A review of minibinder variants against a winged helix-turn-helix regulator

The target is a bacterial winged helix-turn-helix transcriptional regulator.

Target sequence: MRQVLTIAKAIGDESRARALLALRSGELCLCQIIDLLELSPSTVSKHMDVLQQAGLVERRKEGRWHYFRLANHQAAPVVRRAIKWVLESLQDEPVVIGDAKKLCCVRRKDPRELSVCYKG

Starting binder sequence: PSEHEEMNLLIAAVLADAIMKGLAIFKRLYREFMKSPEHAKLVLEVGREIFGDDFEKFKKAKEKKEQ

Folding the sequences together gives this model.
Amino acid sequence: MRQVLTIAKAIGDESRARALLALRSGELCLCQIIDLLELSPSTVSKHMDVLQQAGLVERRKEGRWHYFRLANHQAAPVVRRAIKWVLESLQDEPVVIGDAKKLCCVRRKDPRELSVCYKG
Amino acid sequence: PSEHEEMNLLIAAVLADAIMKGLAIFKRLYREFMKSPEHAKLVLEVGREIFGDDFEKFKKAKEKKEQ
Repeated sequence: MRQVLTIAKAIGDESRARALLALRSGELCLCQIIDLLELSPSTVSKHMDVLQQAGLVERRKEGRWHYFRLANHQAAPVVRRAIKWVLESLQDEPVVIGDAKKLCCVRRKDPRELSVCYKG
Repeated sequence: PSEHEEMNLLIAAVLADAIMKGLAIFKRLYREFMKSPEHAKLVLEVGREIFGDDFEKFKKAKEKKEQ
């Protein structure tokens, strides 16, 4: 019960839902998520902390850069089902479609070959 | 609780929370989920359990969707 409510509260925010959907195509660095959401770095960092605490995303650190991905097959079953549900349920929302278009342009470049994230 | 029951509780909690916050991104999903009388009952029960003191606000949102 407590885990279900924690997950529900984490999903129940537009910016966090958009971030989850953005991660469906692969790992993103924190700066890419900030660019997408157009919120302050501290606000986006707090959103990603909430998602991580709920078990919905995983963080890895490479140097000073933070990368996020959706929780994988090793996550608790309820977490995996919640991710599947939110992705399937929101994939056709206009804001999500718009986000995917932005990310499509960004992903044509390998950020690791140019820089760890973005030059600015 | 079964896998099915756990997911219905999760969905109901997300949608009850989304309605209280007025989140547009969940509006279509809420309308579709609320078409089932059993789902609507669950959203009301979960919403009442979570938001207690905000019961009137949640009740008004639920009544608007039922009409």

All structures and binding effects described here come from computation, not measurement.

The first trial, E3D, shortens Glu3 in the binder's first helix, which lies against the target's Arg81 and forms a salt bridge with it. Carrying E3D, the binder is predicted to attach to the target about as firmly as before. Asp3 keeps both interactions, so the charge probably matters more than the length. The starting sequence remains the working design.

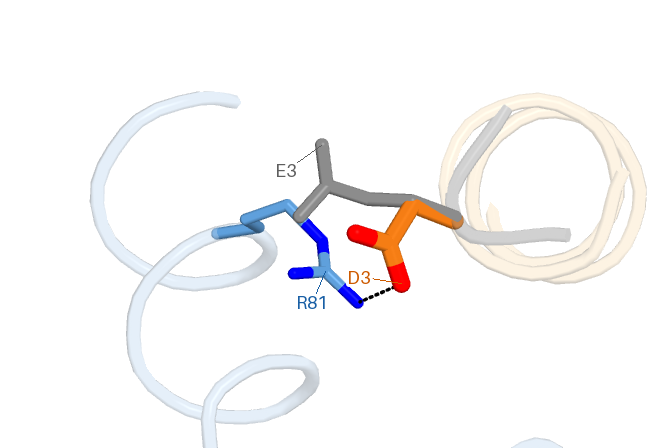
E3D is shown with the old side chain in gray, the new one in orange and the target's Arg81 in blue. Dashes in these pictures mark polar contacts in a single prediction; only those that persist from model to model count as bonds in the text.

I25S changes Ile25 in the binder's second helix, which nestles among the target's Glu14, Leu90, Glu93 and Val95. The predicted effect on binding is negative, and the mutation is dropped. Ser25 makes a hydrogen bond to Glu14 but gives up the packing, and one polar bond seems a poor exchange for covering a partly hydrophobic patch.

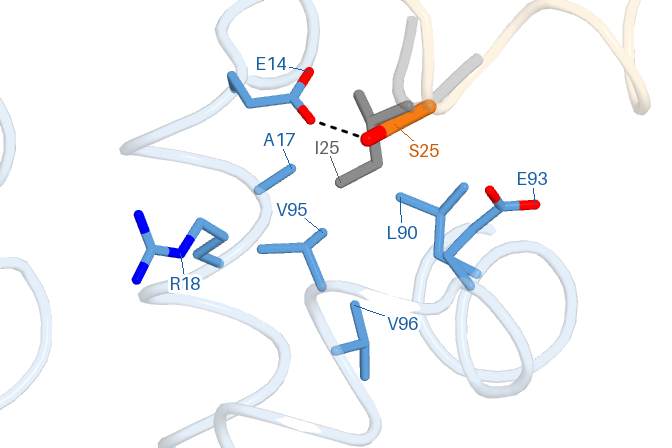
I25S is shown among target residues including Glu14, Leu90, Glu93 and Val95.

L9S replaces the binder's Leu9, a first-helix residue resting on the target's Met1 and Val4. What L9S produces in the model is essentially unaltered binding. Ser9 only grazes Val4, which suggests that the leucine's contacts contribute little. The working design stays as it is.

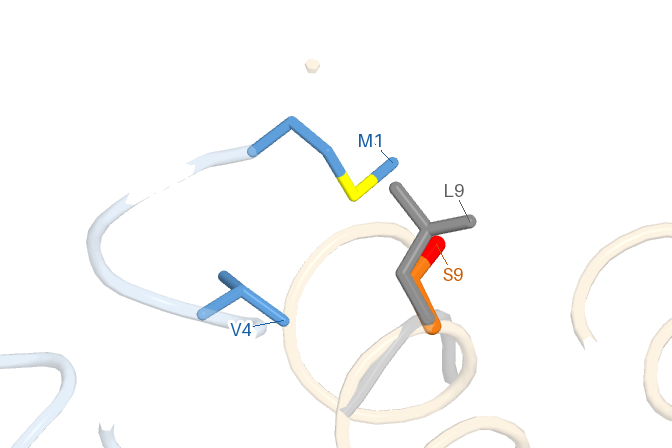
L9S is shown beside the target's Met1 and Val4.

I11Y puts an aromatic ring in place of the binder's Ile11, which meets the target's Trp85 from the first helix. The modelled grip of this variant loosens, and it is set aside. Tyr11 still touches Trp85, but the binder's Met7 no longer does, so the bulky, rigid ring may disturb how its neighbors fit around the tryptophan.

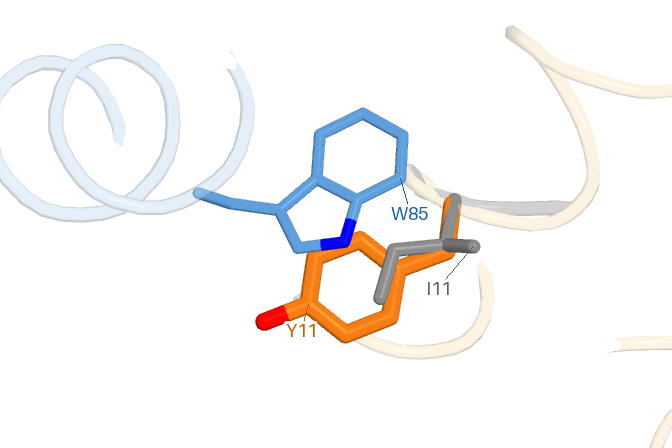
I11Y is shown next to the target's Trp85.

L9Y returns to the binder's Leu9, over the target's Met1 and Val4, with a larger side chain. Carrying L9Y, the binder is expected to hold on with much the same firmness. Tyr9 keeps both contacts and also reaches the target's Leu5. With serine and tyrosine both tolerated, this position looks peripheral, and leucine stays.

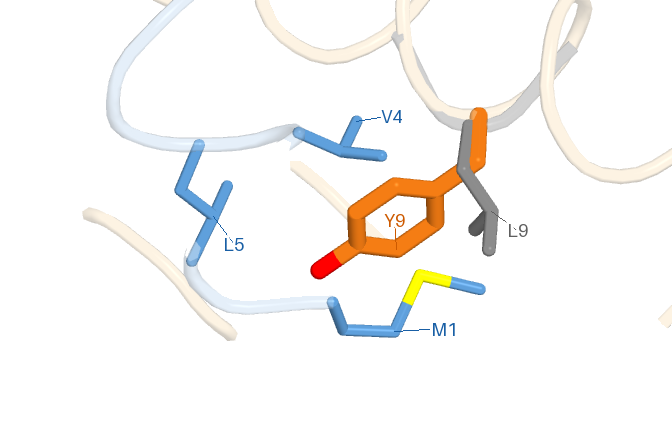
L9Y is shown with the target's Met1, Val4 and Leu5.

I11M exchanges the binder's Ile11, against the target's Trp85, for an unbranched hydrophobic residue. The computed effect on binding is neutral, so isoleucine is retained. Met11 also lies against Trp85, and its flexibility may let it fit where tyrosine is awkward.

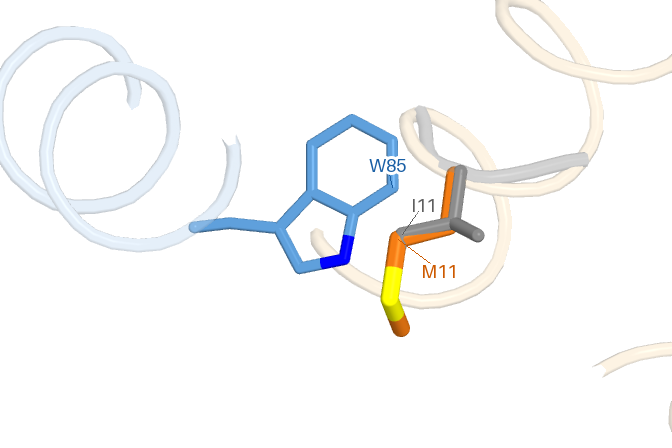
I11M is shown next to the target's Trp85.

I25Y enlarges the binder's Ile25, in the patch formed by the target's Glu14, Leu90, Glu93 and Val95. What I25Y produces is much weaker predicted binding, and it is not kept. Tyr25 hydrogen-bonds to the backbone of Glu14 and touches the target's Glu14, Ala17, Leu90 and Glu93, but loses Val95. These contacts hardly explain so large a drop, though together with the serine result they suggest a site suited to a medium-sized aliphatic group.

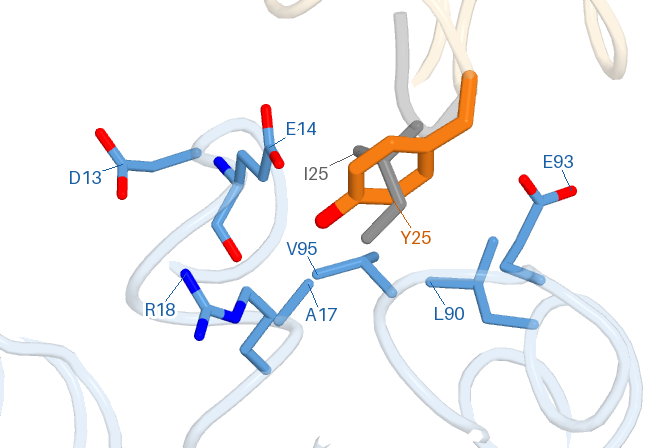
I25Y is shown among target residues including Glu14, Ala17, Leu90, Glu93 and Val95.

L10N places an amide at the binder's Leu10, which reaches from the first helix in among the target's Val4, Ile7, Ala8 and Ala82. The predicted grip loosens sharply, and leucine stays. The variant cannot be placed reliably on the target, so its contacts are unknown. The likely cost is burying a polar group among side chains that offer it no hydrogen bonds.

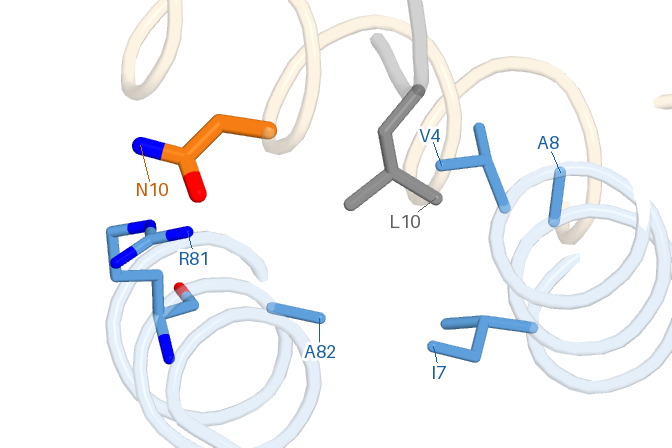
L10N is overlaid on the working design's pose, with the target's Val4, Ile7, Ala8, Arg81 and Ala82.

R28S shortens Arg28 in the binder's second helix, which forms a salt bridge with the target's Glu93 and a hydrogen bond to the target's backbone at Ser89. Carrying R28S, the binder is predicted to attach less firmly, so arginine is retained. Ser28 only brushes Glu93 and is probably too small to offer anything in place of the lost bonds.

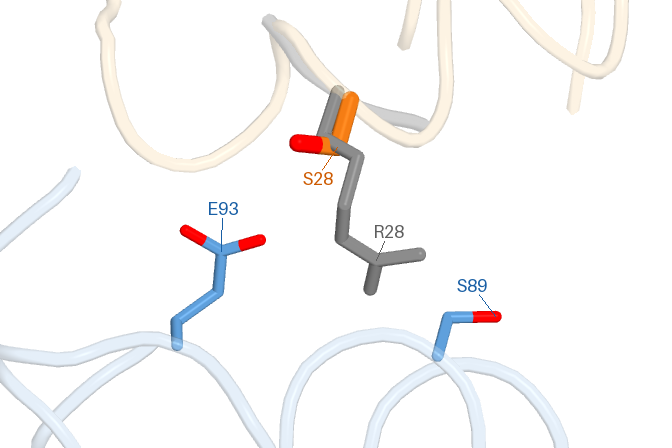
R28S is shown with the target's Ser89 and Glu93.

E6R reverses the charge of Glu6 in the binder's first helix, which rests on the target's Val4 and Val78 and pairs with its Arg81. The modelled effect on binding is negative, and the mutation is discarded. Arg6 finds no lasting contact, and the binder's Leu10 loses touch with the target's Ala8. Repulsion from Arg81, where there was a salt bridge, is a plausible cause.

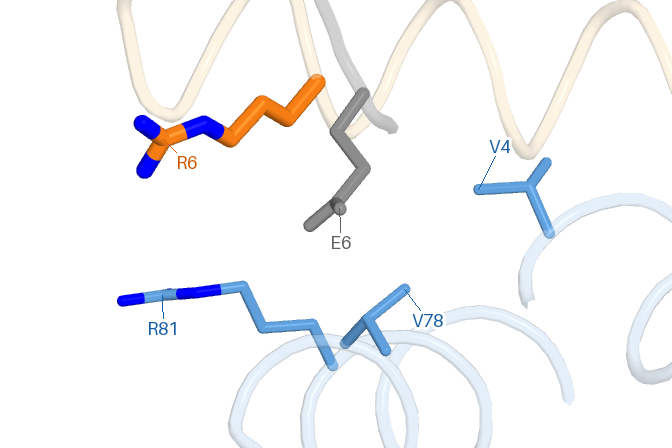
E6R is shown with the target's Val4, Val78 and Arg81.

F26D substitutes an acid for Phe26 in the binder's second helix, whose ring sits against the target's Ile11 and Leu90. What F26D produces in the prediction is far weaker binding, and phenylalanine stays. No dependable bound arrangement emerges, presumably because a short, charged side chain leaves this hydrophobic surface uncovered and is costly to bury.

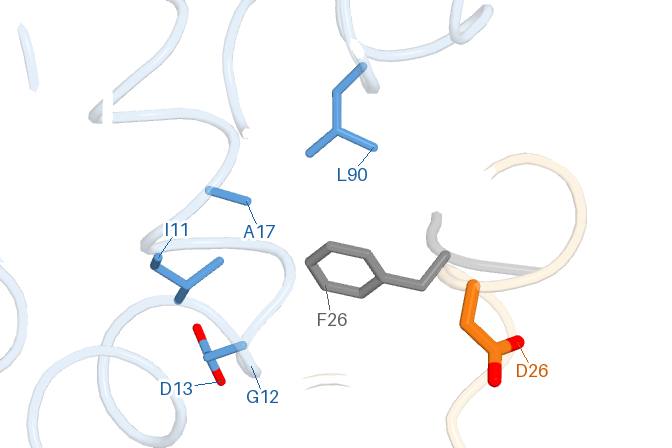
F26D is overlaid on the working design's pose, near target residues including Ile11 and Leu90.

L29F enlarges Leu29 in the binder's second helix, which touches the target's Trp85 and Ser89. The computed grip loosens, and the variant is left behind. Phe29 keeps both partners and the binder's Phe26 gains contact with Trp85, but the binder's Glu6, Leu23 and Ile25 lose the target's Val4, Asp13 and Glu14, respectively. The extra bulk appears to shift the fit across the interface.

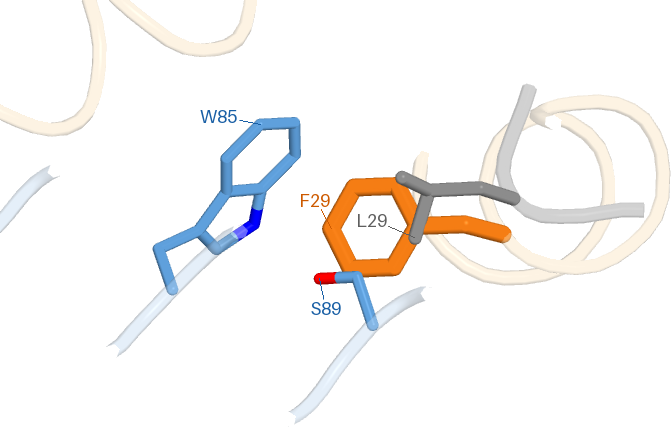
L29F is shown beside the target's Trp85 and Ser89.

D17I replaces Asp17 in the binder's first helix, which only skims the target's Gly12. Carrying D17I, the binder is predicted to attach more firmly, and this variant becomes the working design. Ile17 settles against the target's Ala8, Lys9 and Gly12, while the binder's Lys21 gains a salt bridge with the target's Asp13. The benefit may come from the added nonpolar packing, from removing an acid that competed for Lys21, or from both.

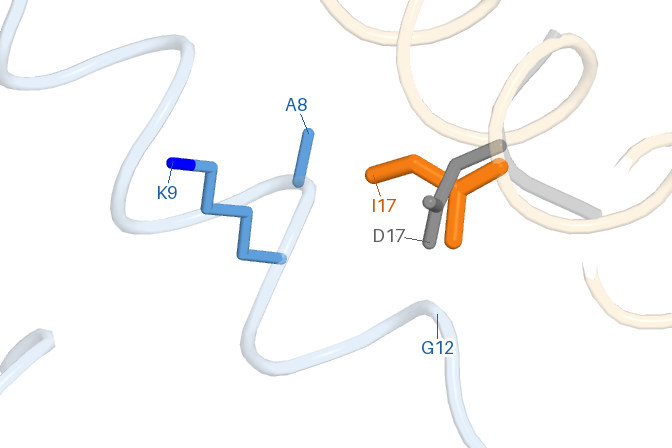
D17I is shown with the target's Ala8, Lys9 and Gly12.

K65F changes Lys65 in the binder's fourth helix, which has no stable contact with the target. The predicted effect on binding is positive, and K65F joins D17I in the working design. Phe65 has no stable target contact either, so the interface does not explain the gain.

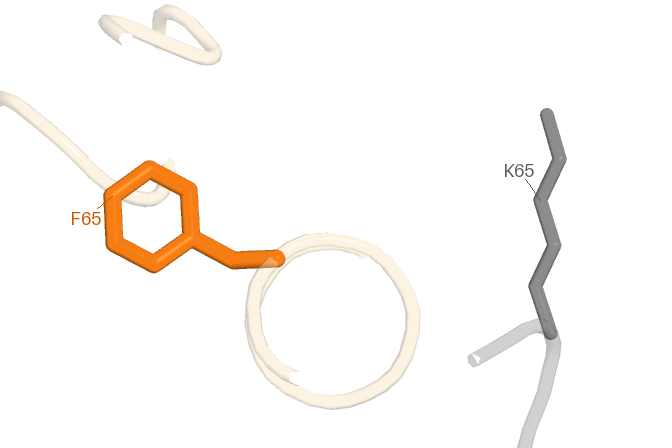
K65F is shown with the previous binder overlaid on the new pose and no target residue near enough to draw.

F26I trades the ring of the binder's Phe26, against the target's Ile11 and Leu90, for a smaller hydrophobic group. What F26I produces is weaker modelled binding, and it is not adopted. Ile26 makes no consistent contact, and the binder's Leu23 loses the target's Gly12, although the binder's Leu29 picks up Leu90. Hydrophobicity alone seems insufficient here without the reach of the ring.

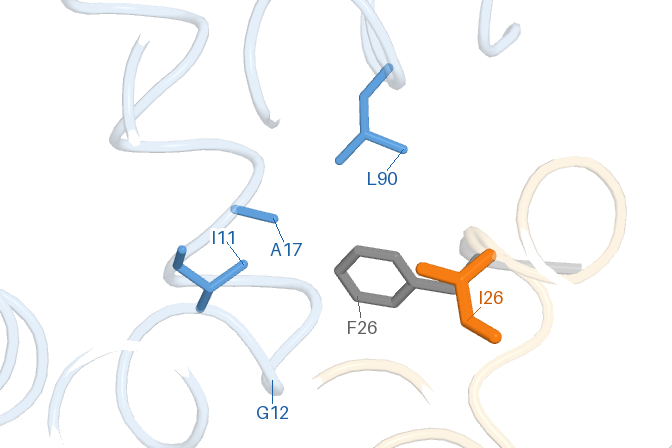
F26I is shown with the target's Ile11, Gly12, Ala17 and Leu90.

R28Y revisits the binder's Arg28, which in the current working design only grazes the target's Asp92 and Glu93. The predicted grip neither tightens nor loosens appreciably, and arginine stays. Tyr28 makes just a glancing contact with Glu93. Arginine may now have little to lose, or tyrosine's size may compensate where serine's did not; the two were tried in different backgrounds, so this remains open.

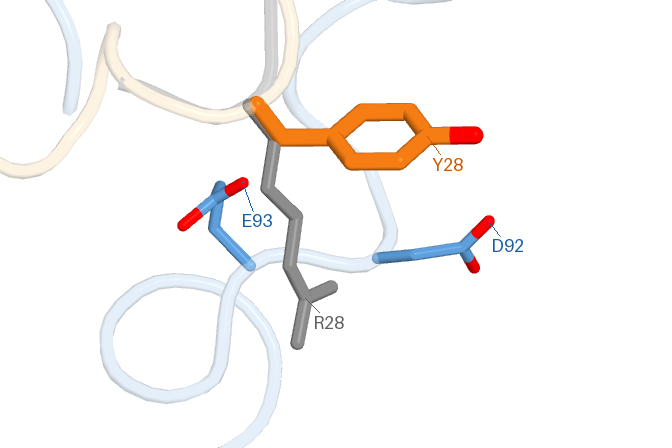
R28Y is shown with the target's Asp92 and Glu93.

The best design overall carries D17I and K65F. It is predicted to bind far better than the starting design, and its interface is modelled with confidence.

Final binder sequence: PSEHEEMNLLIAAVLAIAIMKGLAIFKRLYREFMKSPEHAKLVLEVGREIFGDDFEKFKKAKEKFEQ

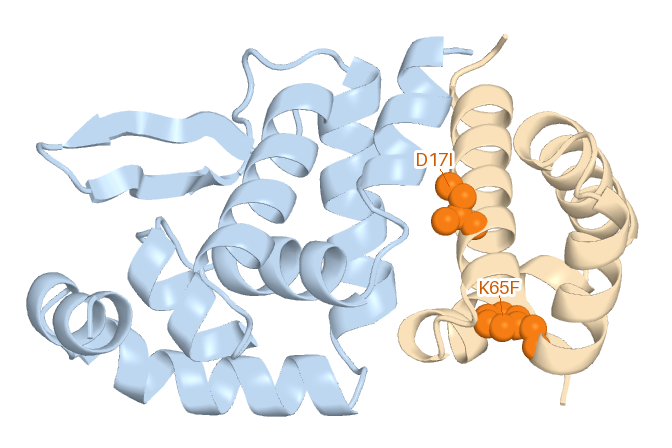
The final complex is shown with the target in pale blue, the binder in pale orange and the D17I and K65F side chains as orange spheres.

The predictions favor a closely fitted hydrophobic face on the binder's first two helices. Its most sensitive positions are Leu10, among the target's Val4, Ile7, Ala8 and Ala82; Phe26, whose ring reaches the target's Ile11 and Leu90; and Ile25, a compact aliphatic group against the target's Leu90 and Val95. Isoleucine is preferred to aspartate at binder position 17, and aliphatic or flexible nonpolar side chains at positions 11 and 29 suit the target's Trp85.

Around that face, the models favor an acid at binder position 6, facing the target's Arg81, and accept either acid at position 3. Arginine is a reasonable choice at 28, position 9 is permissive, and Phe65 is favored for no evident reason. The changes they disfavor are polar replacements at binder positions 10, 25 and 26, smaller residues at 26, serine at 28, a positive charge at 6, and aromatic rings at 11, 25 and 29.